The target, a stress-response A/B barrel domain-containing protein, had the sequence: MLHHVIALRFHEGTTASDIQRMADGLLGLKDVIGTIRSMRMGRDLQIRPDNFEFASLIEFDDEAGYLEFRDHPAHQRVVRELIQPIMAERAGVVFLAP

The starting design, a 68-residue minibinder, had the sequence: MSAKELYEKASEQFNKWKASGGKDRKAKEKFLNYAEQYGKQAVKEAGSNSEEAAEQVADKAVTDHLGV

Backbone model:
């Protein structure tokens, strides 16, 4: 199974409502993009204050499924409208595991 | 300016924005502007004037750079 992991930091002034709109937009993609097997995401608990602020884990059967998601117009619209305006930093890992 | 040159300009501004930790607003605005111009020019070079296709190509360029 392919695991797509993204961690984000947001620019100063980003609200909880902004983050929730982004999360809802991402979660909605499961209904539109048939290669998404599972999605989990949420805000960091701030137990360590230097952590990133948000993370998502999206799972696919393989690389072809991930690339279909990455190139899907619905995903790209979420990026343009809901992620790009609030995103400041990103870290990402894509890996294979059971 | 060719689609290739516009894409390179977008990448330069993106890298400047990223190096600032997301704080260089001008670089981000230029990145988004070059990505939009890239989308329009790329579809024109493929023989189309479709605004919808140009937007999709620009959106892909933005998504590919942001890596989300």

The site comprised a helical stretch of the target from Arg70 to Ile83, the following loop with Gln84 and Met87, and neighbouring strand residues including Ala88 and Arg90. The binder met it mainly through helix 3 and the C-terminal tail, with further contacts from helices 1 and 2. All structures and binding outcomes described here were computed, and none was measured. Each step made one substitution in the working design, the best design up to that point.

The first substitution examined was V68Q, and predicted binding worsened sharply. The binder's terminal Val68 had rested against target Val79, Ile83 and Met87, with a backbone hydrogen bond to His75. The variant could not be placed reliably on the target, which suggested that a polar amide was a poor match for this nonpolar patch.

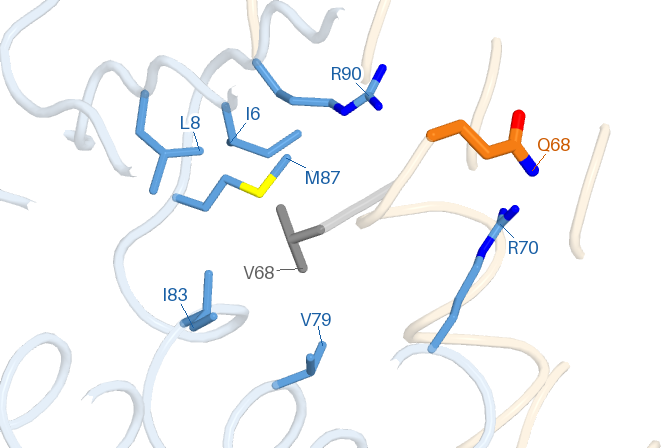
V68Q laid onto the earlier design's pose, with the old side chain gray, the new one orange and target residues, including Val79, Ile83 and Met87, blue. Only one of the repeated predictions is pictured each time, with dashes for its possible hydrogen bonds; a bond that most other predictions lack is treated as absent in the text.

For L66F, the computed verdict was strongly destabilizing for binding. Leu66, in helix 3, had packed against target Gln84 and Met87 while its backbone hydrogen-bonded to Arg90. No dependable binding geometry emerged with phenylalanine. The position remained hydrophobic, so the size and rigidity of the ring were the likelier problem.

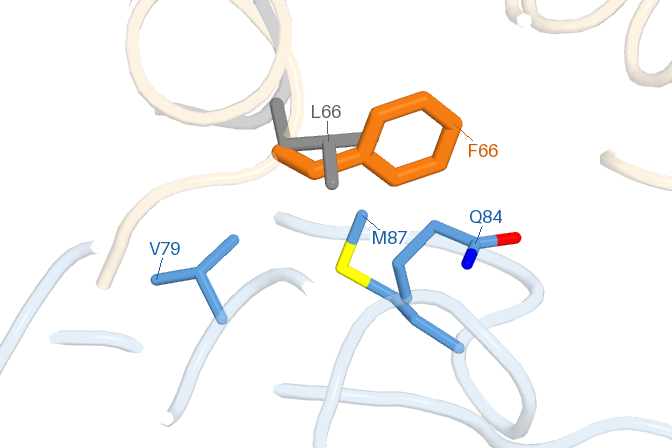
L66F beside target Val79, Gln84 and Met87.

Compared with the working design, the binder carrying D64Y showed about the same predicted affinity and was not adopted. Asp64, in helix 3, had formed a salt bridge with target Arg70 but also lay near the like-charged Asp71. Tyrosine made no lasting contact, and binder Lys60 lost its bridge to target Asp71. The lost attraction and the relieved repulsion may have roughly cancelled.

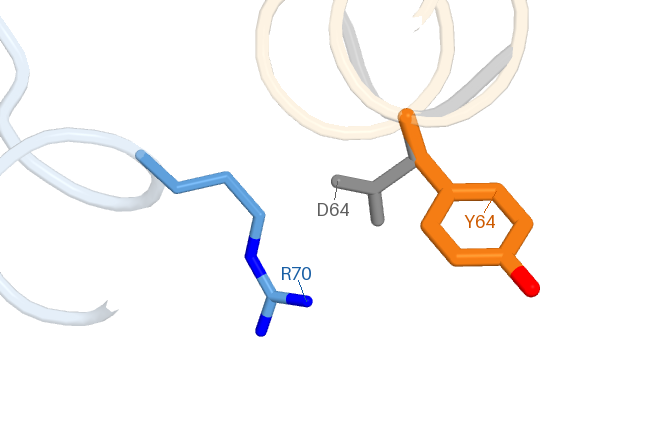
D64Y with target Arg70.

With G22E, modelled binding became much worse. Gly22, in a binder loop, had only grazed target Ala88, and the variant had no well-defined placement. So slight a contact did not explain the loss, although the loop may have needed glycine's small size or unusual backbone freedom.

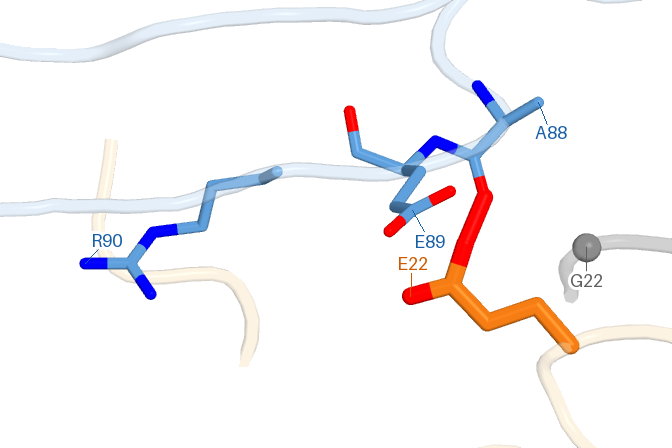
G22E near target Ala88, Glu89 and Arg90.

The change G67E was predicted to destabilize binding. In the binder's tail, glutamate kept the backbone hydrogen bond that Gly67 had made to target Arg90 and added packing and a salt bridge there. Binder Lys60 also reached target Gln76, but binder Asp64 lost its bridge to Arg70. The new contacts evidently did not cover the cost, which may have included the loss of glycine's flexibility.

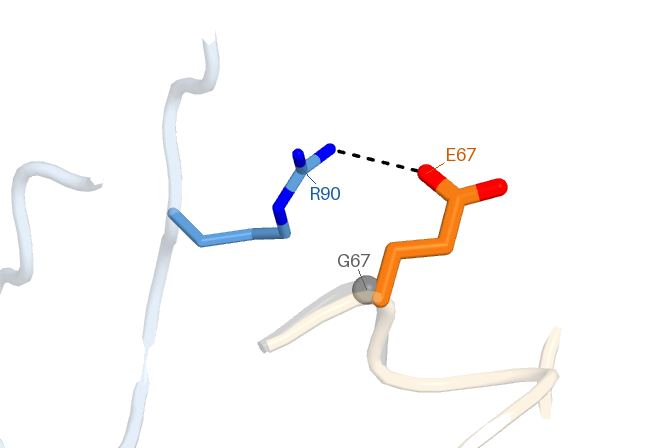
G67E with target Arg90.

Relative to the working design, the T63L variant showed a large loss of predicted affinity. Thr63, in helix 3, had sat against target Gln76 and Val79. Leucine kept these contacts and extended to Arg70 and His75, while the bridge from binder Asp64 to target Arg70 disappeared. The larger side chain probably crowded the target helix.

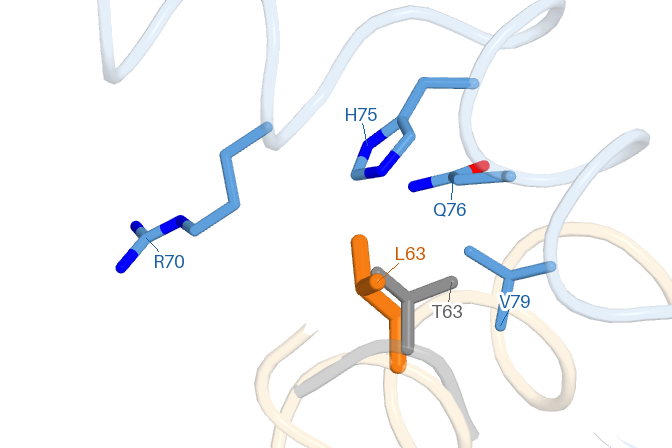
T63L among target Arg70, His75, Gln76 and Val79.

The next step concerned V68A, for which computed binding fell steeply. Alanine shortened the side chain that had met target Val79, Ile83 and Met87, and no reliable complex was obtained. Together with V68Q, this suggested that the position required both nonpolar character and enough volume to fill the patch.

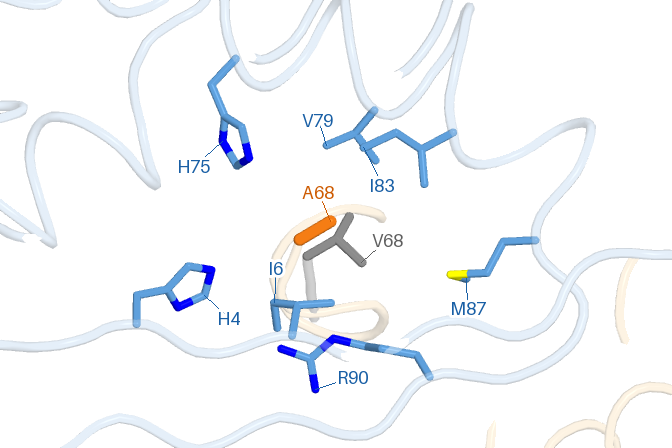
V68A with surrounding target residues, including His75, Val79, Ile83 and Met87.

For L32N, the predicted verdict was stabilizing for binding, and the variant became the working design. Leu32, in helix 2, had leaned on target Gln84. Asparagine preserved that contact and added a hydrogen bond to target Arg80. In helix 3, Asp59 gained packing with target Gln76 and Arg77 and a salt bridge to Arg77, while binder Lys60 and Asp64 lost their charge interactions, favorable and unfavorable, around target Arg70 and Asp71. An amide plausibly suited these polar neighbours better, though the rearranged helix 3 contacts may also have contributed.

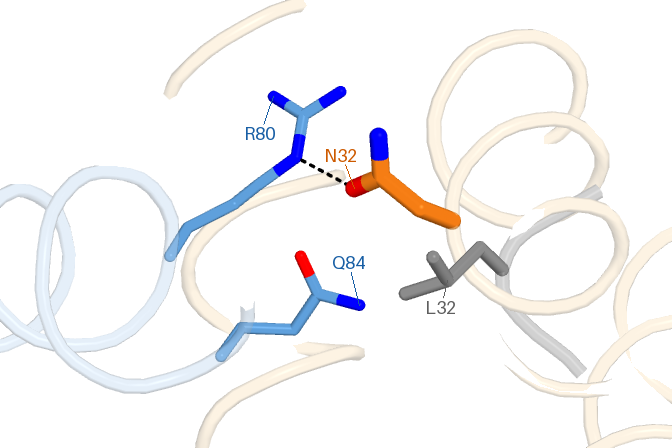
L32N beside target Arg80 and Gln84.

Against this new working design, the binder carrying W17F gained predicted affinity, and W17F/L32N was carried forward. Trp17, in helix 1, had contacted target Met87 and Ala88, whereas phenylalanine lay against His11 and Ala88. Binder Asn32 switched its hydrogen bond from target Arg80 to Gln84, binder Glu55 gained a backbone hydrogen bond to Arg80, and binder Leu66 reached Val79. The smaller ring may have let the whole interface settle more closely.

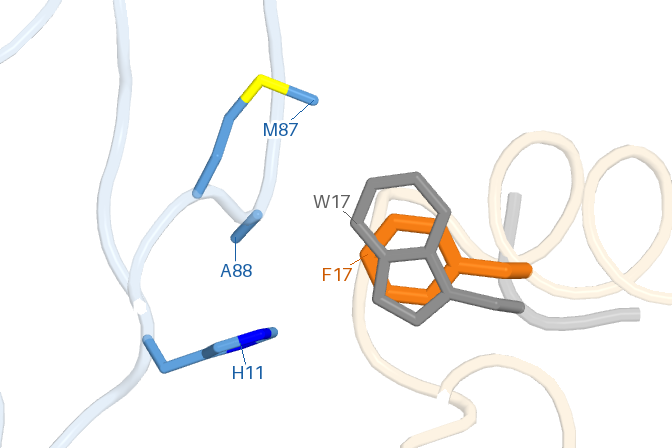
W17F with target His11, Met87 and Ala88.

When R25F was introduced, predicted binding deteriorated greatly. Arg25, in helix 2, had touched target His11, and phenylalanine did the same. Nearby, binder Lys28 exchanged its hydrogen bond to the backbone of target Met87 for one to that of Pro85, against which it also packed. This redirection, or the loss of positive charge, may have been responsible.

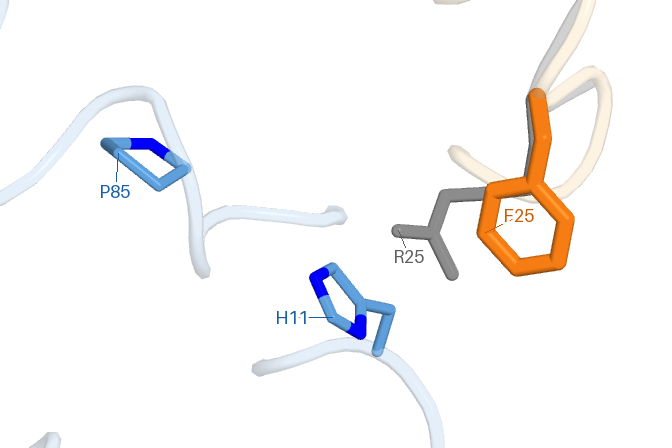
R25F near target His11 and Pro85.

The computed verdict on T63Q was destabilizing for binding. Glutamine retained threonine's contact with target Gln76 but lost the one with Val79. A longer, polar side chain apparently could not replace the compact nonpolar surface that threonine offered to the valine.

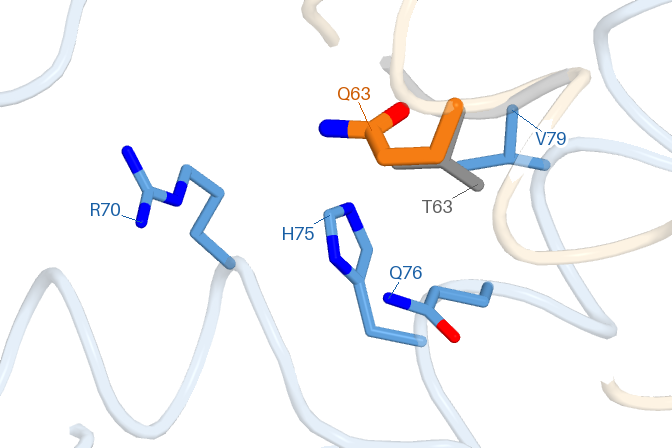
T63Q among target Arg70, His75, Gln76 and Val79.

In comparison with the working design, the K60S variant had far lower predicted affinity. Lys60, in helix 3, had by now come to rest against target Gln76. Serine scarcely reached that residue, and the binder shifted on the target. The long lysine side chain may therefore have helped to set the binder's orientation, even without its earlier salt bridge.

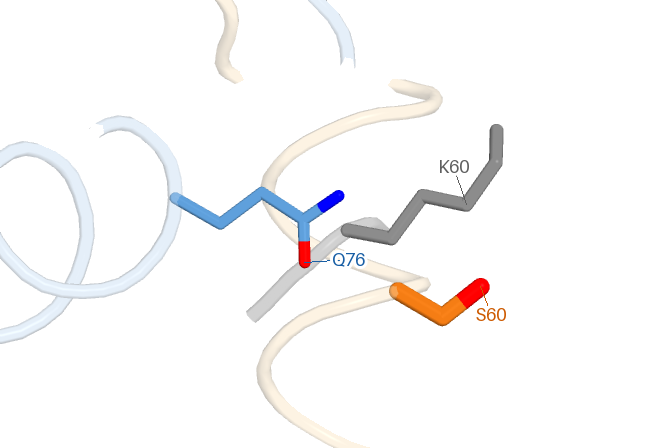
K60S with target Gln76.

The consequence of T63I was a severe weakening of modelled binding. Like leucine, isoleucine spread beyond target Gln76 and Val79 to Arg70 and His75. Binder Glu55 lost its backbone hydrogen bond to target Arg80, and binder Asp59 lost its packing and salt bridge with Arg77. Keeping threonine's branched shape was thus insufficient, and the leucine, glutamine and isoleucine results all pointed to limited room.

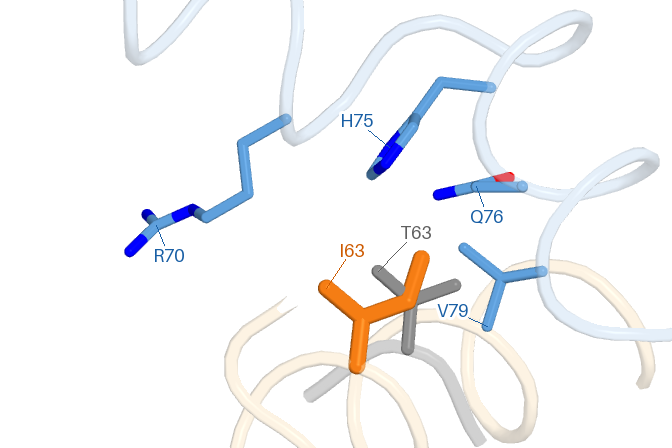
T63I among target Arg70, His75, Gln76 and Val79.

The change N33S was predicted to be neutral for binding, and Asn33 was retained. Neither side chain at this helix 2 position made persistent contact with the target. Although adjacent to binder Asn32, the position appeared to lie outside the interface, as can happen when consecutive helical residues point in different directions.

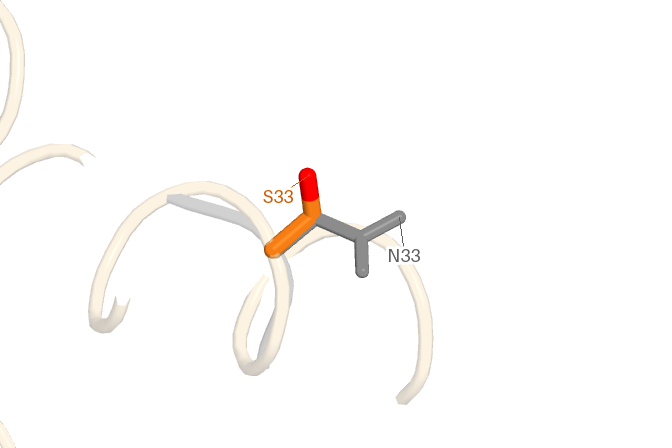
N33S, with no target residue close enough to be drawn.

Set against the working design, the binder with A58D showed a large drop in computed affinity. Ala58, in helix 3, had only brushed target Arg80, and the variant could not be positioned with confidence. An acid near an arginine might seem favorable, but there may have been too little space, or too little access to water, for a charged group.

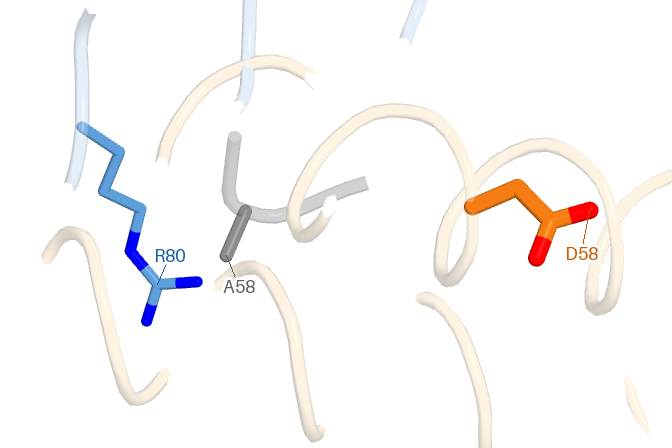
A58D laid onto the earlier design's pose, with target Arg80.

With K28L, predicted binding was much poorer. From helix 2, Lys28 had hydrogen-bonded to target His11 and to the backbone of Gln84 and Met87. Leucine kept only the packing against Gln84. Binder Phe17 also lost contact with target His11, and binder Asn32 lost its hydrogen bond to Gln84. The lysine amino group seemed to anchor this region in a way that a hydrocarbon could not.

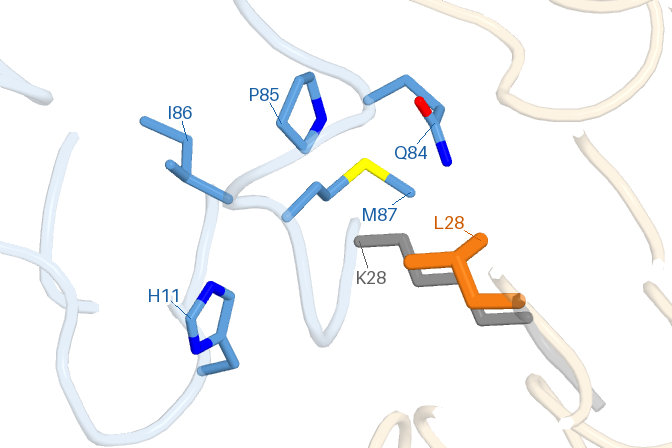
K28L with target His11, Gln84, Pro85, Ile86 and Met87.

For E55D, the modelled verdict was neutral for binding, and Glu55 stayed in the working design. The shorter acid at this helix 3 position kept the backbone hydrogen bond to target Arg80 but gave up the salt bridge. That bridge apparently contributed little, perhaps because binder Asp59 also paired with Arg80.

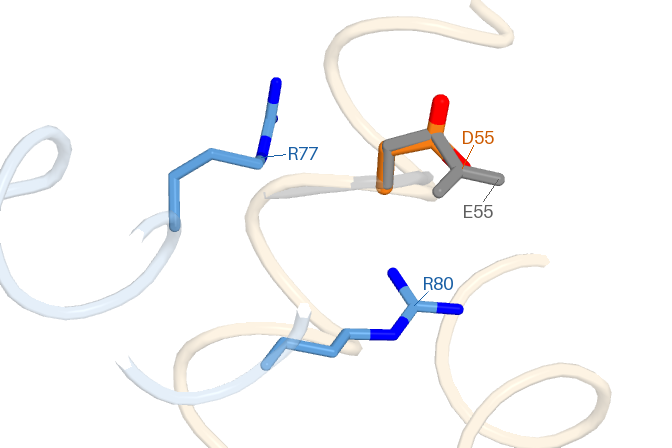
E55D near target Arg77 and Arg80.

Relative to the working design, the binder carrying E55Y lost predicted affinity. Tyrosine kept the backbone hydrogen bond to target Arg80, lay against Arg77 and Arg80, and hydrogen-bonded to Glu81. The missing salt bridge alone was an unlikely cause, since aspartate had also lacked it. Removing the negative charge near these arginines, or adding bulk, fitted both results better.

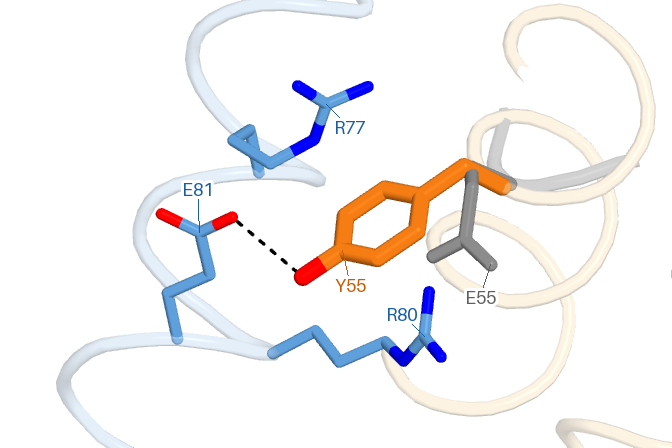
E55Y with target Arg77, Arg80 and Glu81.

The substitution N32L restored the starting residue, and computed binding worsened. Leucine still touched target Gln84 but could not hydrogen-bond to it. Binder Glu55 lost its backbone hydrogen bond to target Arg80, and binder Asp59 no longer packed against Gln76 and Arg77. Binder Lys60 regained its bridge to target Asp71 but approached the like-charged Arg70, while binder Asp64 again lay near Asp71. Asparagine was thus favored with either aromatic residue at binder position 17.

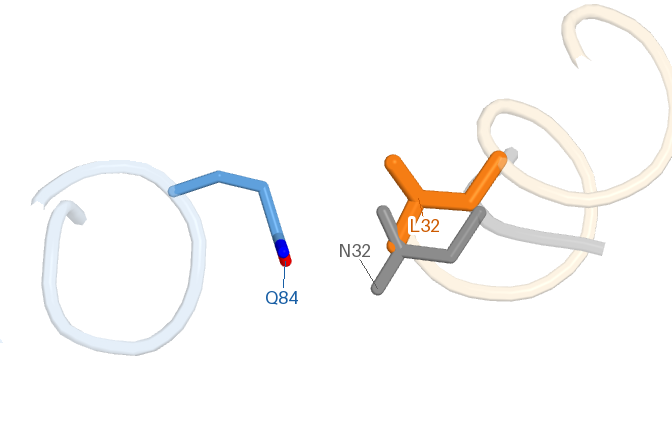
N32L with target Gln84.

The best design overall was W17F/L32N, which had a confidently modelled interface and far better predicted binding than the start. Its sequence was: MSAKELYEKASEQFNKFKASGGKDRKAKEKFNNYAEQYGKQAVKEAGSNSEEAAEQVADKAVTDHLGV

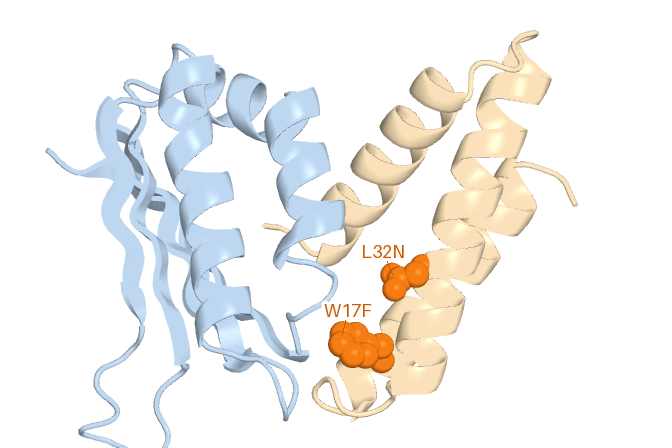
The final complex, with the target pale blue, the binder pale orange and the W17F/L32N side chains as orange spheres.

Taken together, the predictions favored a binder with closely fitted aliphatic side chains on the target's Val79, Ile83 and Met87 patch, namely Leu66 and Val68, with compact Thr63 alongside and Gly67 presenting its backbone to target Arg90. Around target Gln84 and His11, they favored the hydrogen-bonding side chains of binder Lys28 and Asn32, together with Arg25 and phenylalanine over tryptophan at position 17. Along the target helix, the preferred design placed the long Lys60 against Gln76 and acids near Arg77 and Arg80. Either acid served at binder position 55, whereas the role of Asp59 was inferred from contacts alone.

The predictions disfavored larger side chains at binder positions 63 and 66, a polar or smaller one at 68, acids in place of Gly22, Ala58 or Gly67, and hydrophobic or aromatic replacements at 25, 28, 32 and 55. Positions 33 and 64 tolerated the substitutions tried. Added contacts were a poor guide on their own, since several variants touched more of the target yet were predicted to bind less well.